The surface covered by this 64-residue minibinder was a largely hydrophobic patch, formed from helices and strands and bordered by charged loops, on an NlpC/P60 domain-containing protein from Halarcobacter anaerophilus. However plausible, the structures and binding effects described here were computed, not measured.

The target sequence: MDFYNKWKGVKYKFGGDDRKGIDCSAFTQKVFKEKFDLDIPRTTRTQVKIGTTVKKSELELGDLIFFKTGRVDRHVGIYIGEGKFMHASIKGVKVTKLNKPFYKKAYWTSKRVIDQNPPYIASTTGI

The starting binder: DEDEDEDEEDEEILKLFEALLRLVLSGKGSSDEARRLMRRFAKRYKKRKSSKAYRAYLILEILF

Predicted starting complex, target first:
């Protein structure tokens, strides 16, 4: 089972970090560790401080996208192209369009953490 | 000139990525079409490991 299908639909749980419930920043942390072999901080407020800030118009695959979803609430997802991002939403782990009005209005900033060419990948996917 | 050729190769890899993304999101990630496109992606990726191609590869590792 691929990573996305393993996590797809897992319910949101503030502070959660497993398949019984996961929050937005724990999900990005697991993706980065398990698939990108990169350690990023646990919380959204610390994740927003890493990497290099990129403009919304210059988003590339794998960039972190941050949102201000309430007065104190922050949210994070991973850009996967075609104006879409992958995240642990209140409705579960899913893919959502950046143009969705709620996320368009809530957009805060984006950070690029992946900034290297692959060295020598013998992939499990046969790439 | 050469930069334009490299941009064209990245464009082709990204077109394959976008097609694969649409198949996964429509529930066709295990289809024959997805397998054919993945082989084409892999062939081009083995020849050209640009930063953009690498990012596309990483996302496909999540989705497939």
């Amino acid at each position: 089972m691929d990573f996305y299908n393993k996590w797809k639909g897992v319910k949101y749980k503030f502070g959660g970090d497993d398949r019984k419930g996961i929050d937005c920043s724990a999900f990005t942390q697991k993706v980065f560790k398990e698939k990108f072999d990169l350690d990023i901080p646990r919380t959204t407020r610390t994740q927003v401080k890493i990497g290099t800030t990129v403009k919304k118009s210059e988003l590339e695959l794998g960039d972190l996208i941050f949102f201000k979803t309430g007065r104190v609430d922050r949210h994070v997802g991973i850009y996967i192209g075609e104006g879409k991002f992958m995240h642990a939403s209140i409705k579960g782990v899913k893919v959502t369009k950046l143009n969705k009005p709620f996320y368009k209005k809530a957009y805060w900033t984006s950070k690029r953490v992946i900034d290297q060419n692959p060295p020598y990948i013998a992939s499990t996917t046969g790439i | 000139d050469e930069d334009e050729d490299e941009d064209e190769e990245d464009e082709e890899i990204l077109k394959l990525f976008e097609a694969l993304l649409r198949l996964v999101l429509s529930g066709k990630g295990s289809s024959d079409e997805a397998r054919r496109l993945m082989r084409r992606f892999a062939k081009r990726y083995k020849k050209r490991k640009s930063s953009k191609a690498y990012r596309a590869y990483l996302i496909l590792e999540i989705l497939f």

The binder's first helix laid Phe17 against target Leu61 and Ile80, and gathered Glu18, Leu21 and Arg22 around target Glu82. Its third helix placed Tyr54, Arg55 and Leu58 on target Ile114, Ile59 on target Ile80, and Ile62 among target Phe3, Val31, Lys35, Phe36 and Met86. This design was the first running best.

Carrying lysine in place of Glu18 and arginines in place of Lys49 and Ile59, the binder formed a far weaker predicted interaction than the running best. It could not be placed reliably on the target. Putting a charge where Ile59 had met target Ile80 may have been costly, but this step did not separate the substitutions.

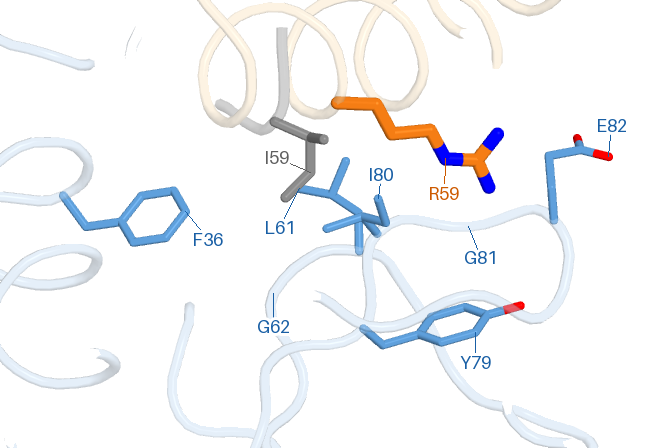
Arginine (orange) in place of Ile59 (gray), with target Phe36, Leu61 and Ile80 (blue). Dashes in these pictures mark polar contacts in a single prediction; the text goes by what most predictions agree on, which may be fewer bonds.

With valine in place of Phe17 and histidines in place of Glu18 and Arg55, modelled recognition was far poorer, and no dependable complex emerged. Phe17 had covered target Leu61 and Ile80, while Arg55 had formed salt bridges to target Glu60 and Asp63. A small valine and a mostly neutral histidine would probably struggle to do those jobs.

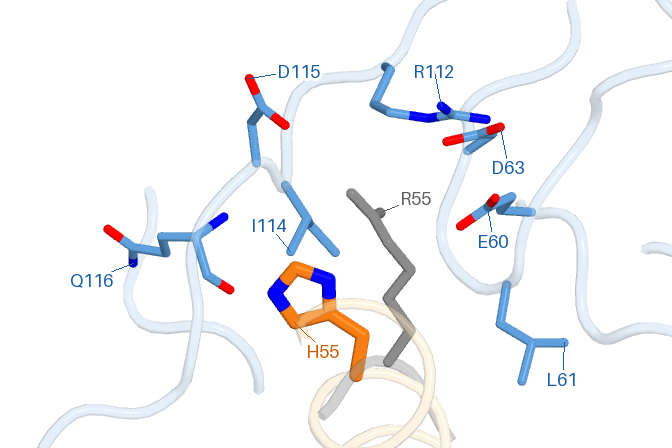
Histidine in place of Arg55, overlaid on the earlier pose, with target Glu60, Asp63 and Arg112.

The variant with valine in place of Leu14, phenylalanine in place of Tyr45 and alanine in place of Phe64 was expected to bind far less avidly than the running best. Its position was uncertain, and the old contacts did not explain the loss: Leu14 had only grazed target Leu61, Phe64 had brushed target Asp2, and Tyr45 had no consistent partner.

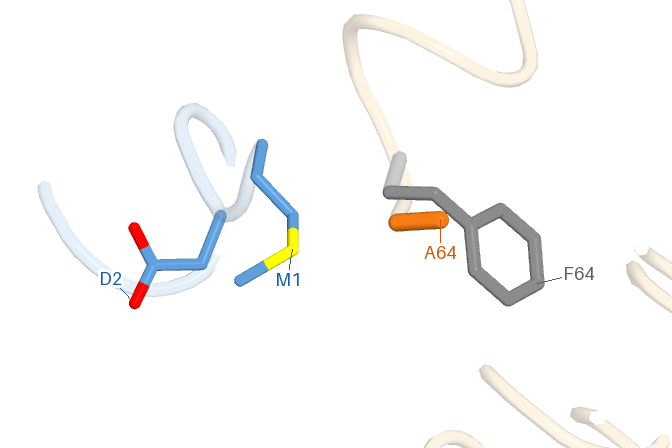
Alanine in place of Phe64, with target Met1 and Asp2.

Alanine in place of Glu18, arginine in place of Tyr54 and asparagine in place of Ile62 were together predicted to reduce affinity sharply. No convincing binding mode remained. Tyr54 had rested on target Ile114 and Ile121, and Ile62 in the hydrophobic cluster around target Phe36, so polar replacements plausibly suited neither site.

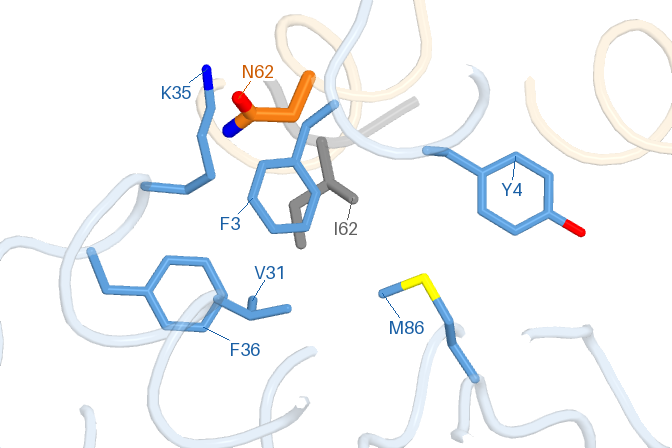
Asparagine in place of Ile62, overlaid on the earlier pose, with target Phe3, Val31, Phe36 and Met86.

After receiving tyrosine in place of Phe17, alanine in place of Arg22 and aspartate in place of Ser50, the modelled binder held on more loosely than the running best. Tyr17 kept the old packing and added a hydrogen bond to the backbone of target Ile80. Ala22, however, gave up the salt bridge to target Glu82, which may have outweighed that gain. Asp50 scarcely reached target Pro118.

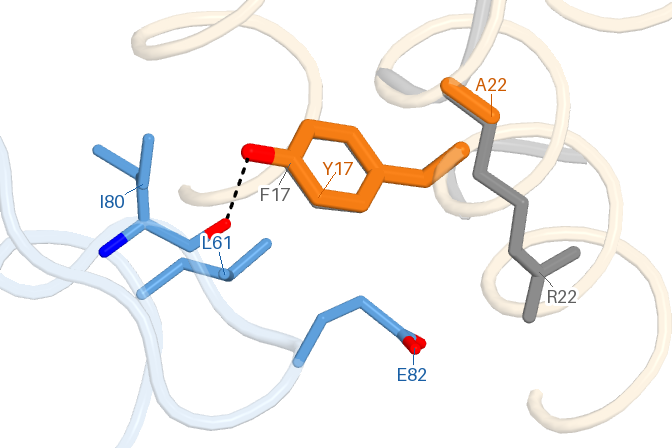
Tyrosine in place of Phe17 and alanine in place of Arg22, with target Leu61, Ile80 and Glu82.

Once serine stood in place of Glu18, glutamate in place of Leu25 and arginine in place of Leu58, computed affinity was lower. Each made a polar bond: Ser18 to target Glu82, Glu25 to target Lys84, and Arg58 to the backbone of target Lys35. But position 25 left target Val95, position 58 left target Ile114, and binder Ile62 left target Phe36. The new bonds apparently did not repay the lost hydrophobic packing.

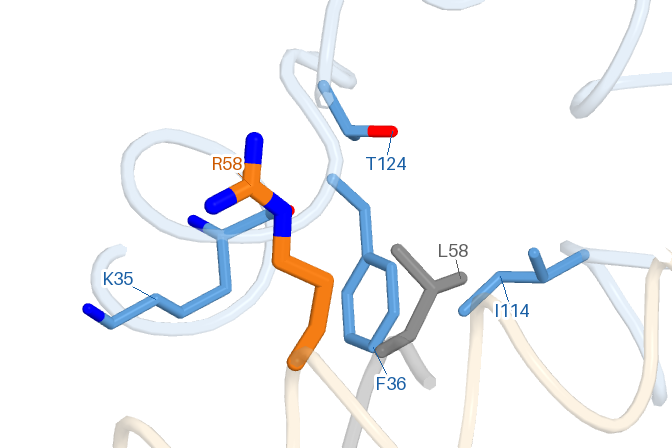
Arginine in place of Leu58, with target Lys35, Phe36 and Ile114.

Carrying methionine in place of Ser51, the binder formed a far stronger predicted interaction than the running best. Serine had made no lasting contact, whereas methionine lay along target Ile114, Asp115, Gln116 and Asn117. Its long, flexible side chain probably fitted the nonpolar parts of this loop, extending the interface enough to offset the loss of binder Arg55's salt bridge to target Glu60. This design became the running best.

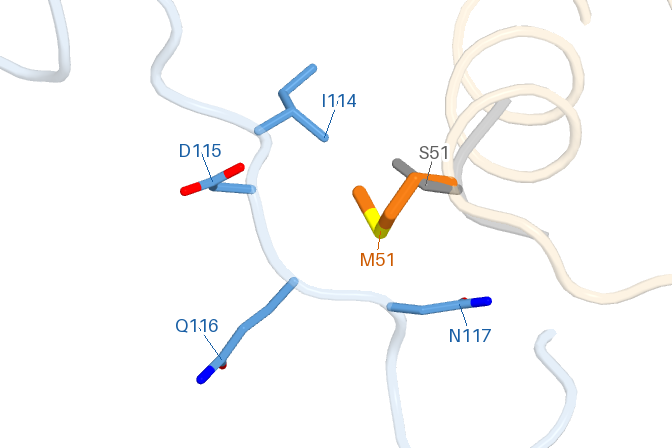
Methionine in place of Ser51, with target Ile114, Asp115, Gln116 and Asn117.

In the variant with proline in place of Lys49, predicted recognition was essentially intact. In the running best this loop lysine touched target Ile121; proline did not, suggesting that the contact mattered little. The substitution was not kept.

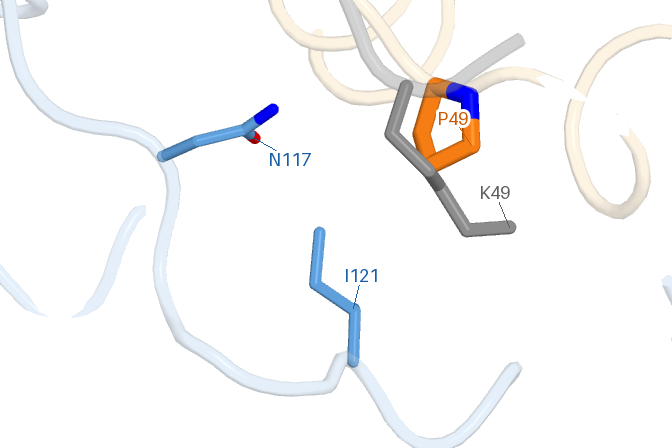
Proline in place of Lys49, with target Asn117 and Ile121.

The variant with phenylalanine in place of Leu58 was expected to bind less avidly than the running best. The ring retained target Phe36 and Ile114 and also reached target Phe32 and Gly62, but binder Ile62 lost its packing against target Lys35 and Phe36. Arginine here had also coincided with Ile62 leaving Phe36, so larger side chains may have crowded this neighbour one helical turn away.

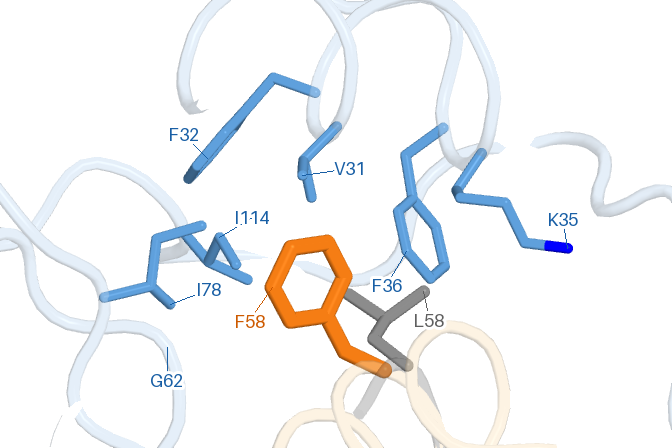
Phenylalanine in place of Leu58, with target Phe32, Phe36, Gly62 and Ile114.

Lysine in place of Glu61 was predicted to roughly preserve affinity. The salt bridge to target Lys35 disappeared, but the binder's backbone hydrogen bond to it survived, and the new side chain lay against Lys35 and bonded to its backbone. Those contacts may have compensated for the charge reversal. The running best kept its glutamate.

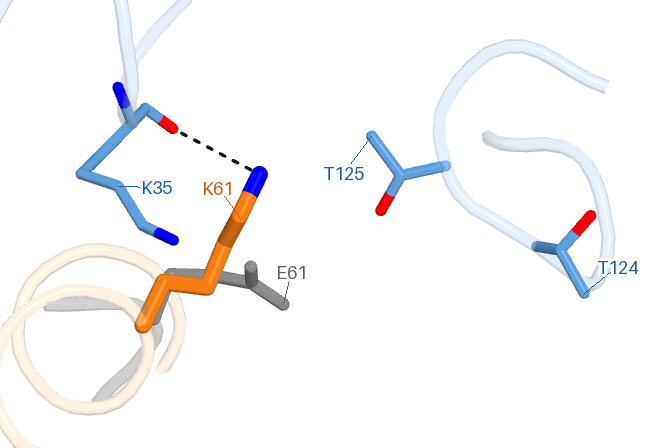
Lysine in place of Glu61, with target Lys35, Thr124 and Thr125.

With phenylalanine in place of Leu21, the modelled binder held the target more loosely than the running best did. The ring kept leucine's contacts with target Ile80 and Glu82 and added target Lys84, but binder Leu25 came away from target Val95. Again, extra bulk seemed to gain contact at a neighbour's expense.

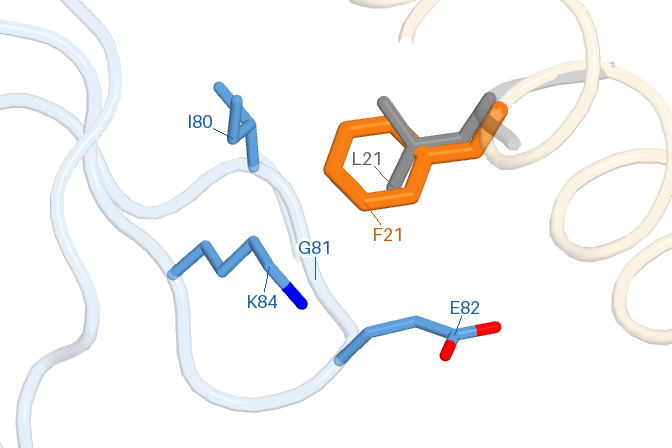
Phenylalanine in place of Leu21, with target Ile80, Glu82 and Lys84.

Once the sequence had arginine in place of Tyr45, glutamine in place of Met51 and phenylalanine in place of Tyr54, predicted affinity was far lower, with no trustworthy placement. Tyr45 had only skimmed target Ile127, but Met51 and Tyr54 had together covered the target loop from Ile114 to Pro118. The more polar glutamine was a reasonable suspect, though it was not tested alone.

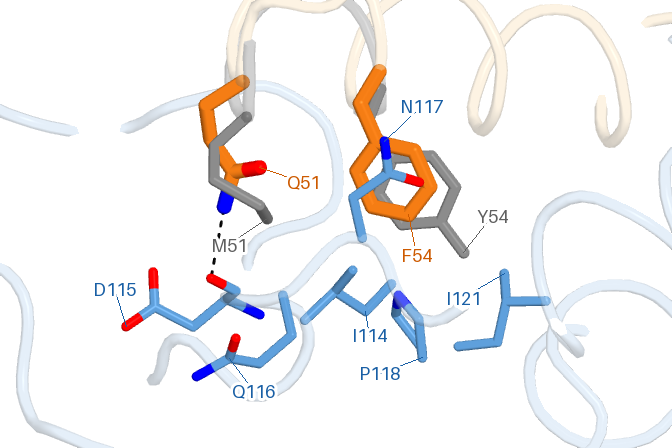
Glutamine in place of Met51 and phenylalanine in place of Tyr54, with target Ile114 through Pro118.

Carrying aspartate in place of Arg22, tyrosine in place of Ile59 and valine in place of Glu61, the binder made a far weaker computed interaction than the running best. Its new contacts could not be read reliably. In the old arrangement, aspartate would have faced the like charge of target Glu82, tyrosine might have crowded target Leu61 and Ile80, and valine could not have formed a salt bridge with target Lys35.

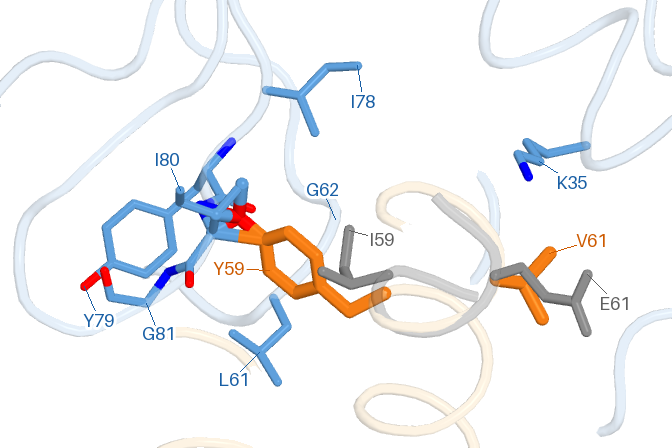
Tyrosine in place of Ile59 and valine in place of Glu61, with target Lys35, Leu61 and Ile80.

With serine in place of Arg55, leucine in place of Glu61 and arginine in place of Leu63, predicted recognition was far poorer and the binding mode unresolved. Arg55 had spanned from target Glu60 and Leu61 to the backbone of target Ile114 and the charge of target Asp115, a reach serine lacks. Disturbing Glu61's pairing with target Lys35 or Leu63's contact with target Tyr4 could also have contributed.

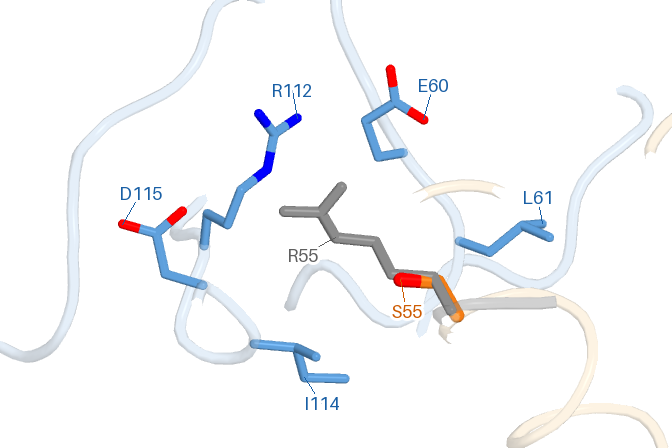
Serine in place of Arg55, overlaid on the earlier pose, with target Glu60, Leu61, Ile114 and Asp115.

The variant with threonine in place of Ile59 was expected to bind far less avidly than the running best. Isoleucine had touched both target Leu61 and Ile80; the smaller, polar threonine kept only Ile80. Farther off, binder Met51 lost target Ile114 and Gln116, while binder Val24 and Leu25 met target Tyr4. This suggested that the isoleucine helped seat the whole binder, consistent with the losses in steps that included arginine or tyrosine here.

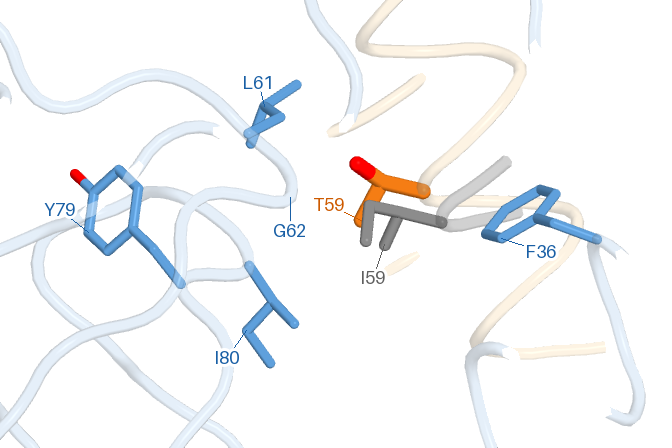
Threonine in place of Ile59, with target Phe36, Leu61 and Ile80.

Arginine in place of Glu18, lysine in place of Glu61 and phenylalanine in place of Leu63 were together predicted to enhance affinity over the running best. Arg18 turned a like-charge encounter with target Glu82 into a salt bridge. Lys61 engaged target Lys35 as it had when tried alone, and Phe63 took over leucine's contact with target Tyr4, although binder Ile62 no longer packed against target Phe3. Since Lys61 alone had changed little, the charge pair or the aromatic contact probably helped, but neither was isolated. All three were kept.

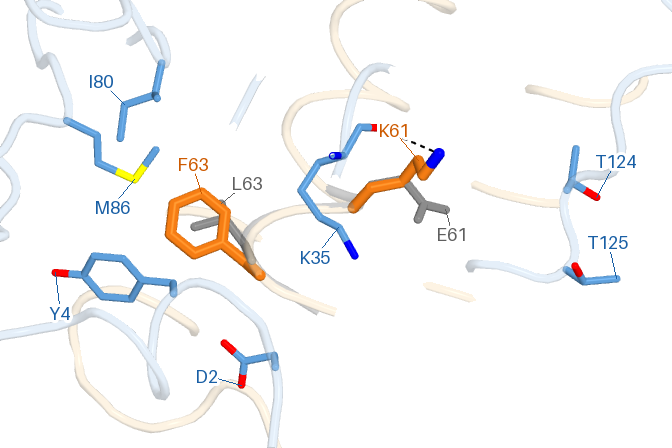
Phenylalanine in place of Leu63 and lysine in place of Glu61, with target Tyr4 and Lys35.

That design, carrying Arg18, Met51, Lys61 and Phe63, was the best overall. Its interface was modelled with confidence, and it was predicted to bind far better than the starting binder.

The final sequence: DEDEDEDEEDEEILKLFRALLRLVLSGKGSSDEARRLMRRFAKRYKKRKSMKAYRAYLILKIFF

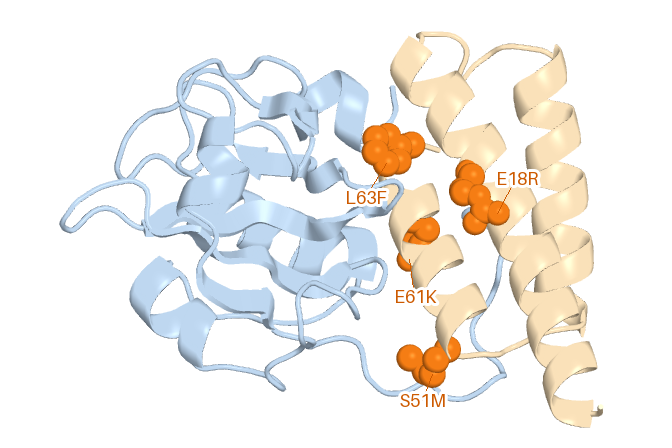
The whole final complex, with the target pale blue, the binder pale orange and side chains that differ from the start as orange spheres.

Against this target, the predictions favored a hydrophobic core of well-matched size. The clearest evidence was for methionine at binder position 51, along the target loop from Ile114 to Asn117, and isoleucine at 59, against target Leu61 and Ile80. Leucine was preferred to phenylalanine at 21 and 58.

Combined substitutions gave more tentative support to nonpolar or aromatic side chains at binder positions 17, 25, 54 and 62, phenylalanine at 63 beside target Tyr4, a long arginine at 55, and arginines at 18 and 22 facing target Glu82. Position 61 accepted either charge, and 49 tolerated proline. The predictions argued against polar residues in the core, polar bonds gained at the cost of hydrophobic packing, and bulk that cost a neighbouring side chain its contacts.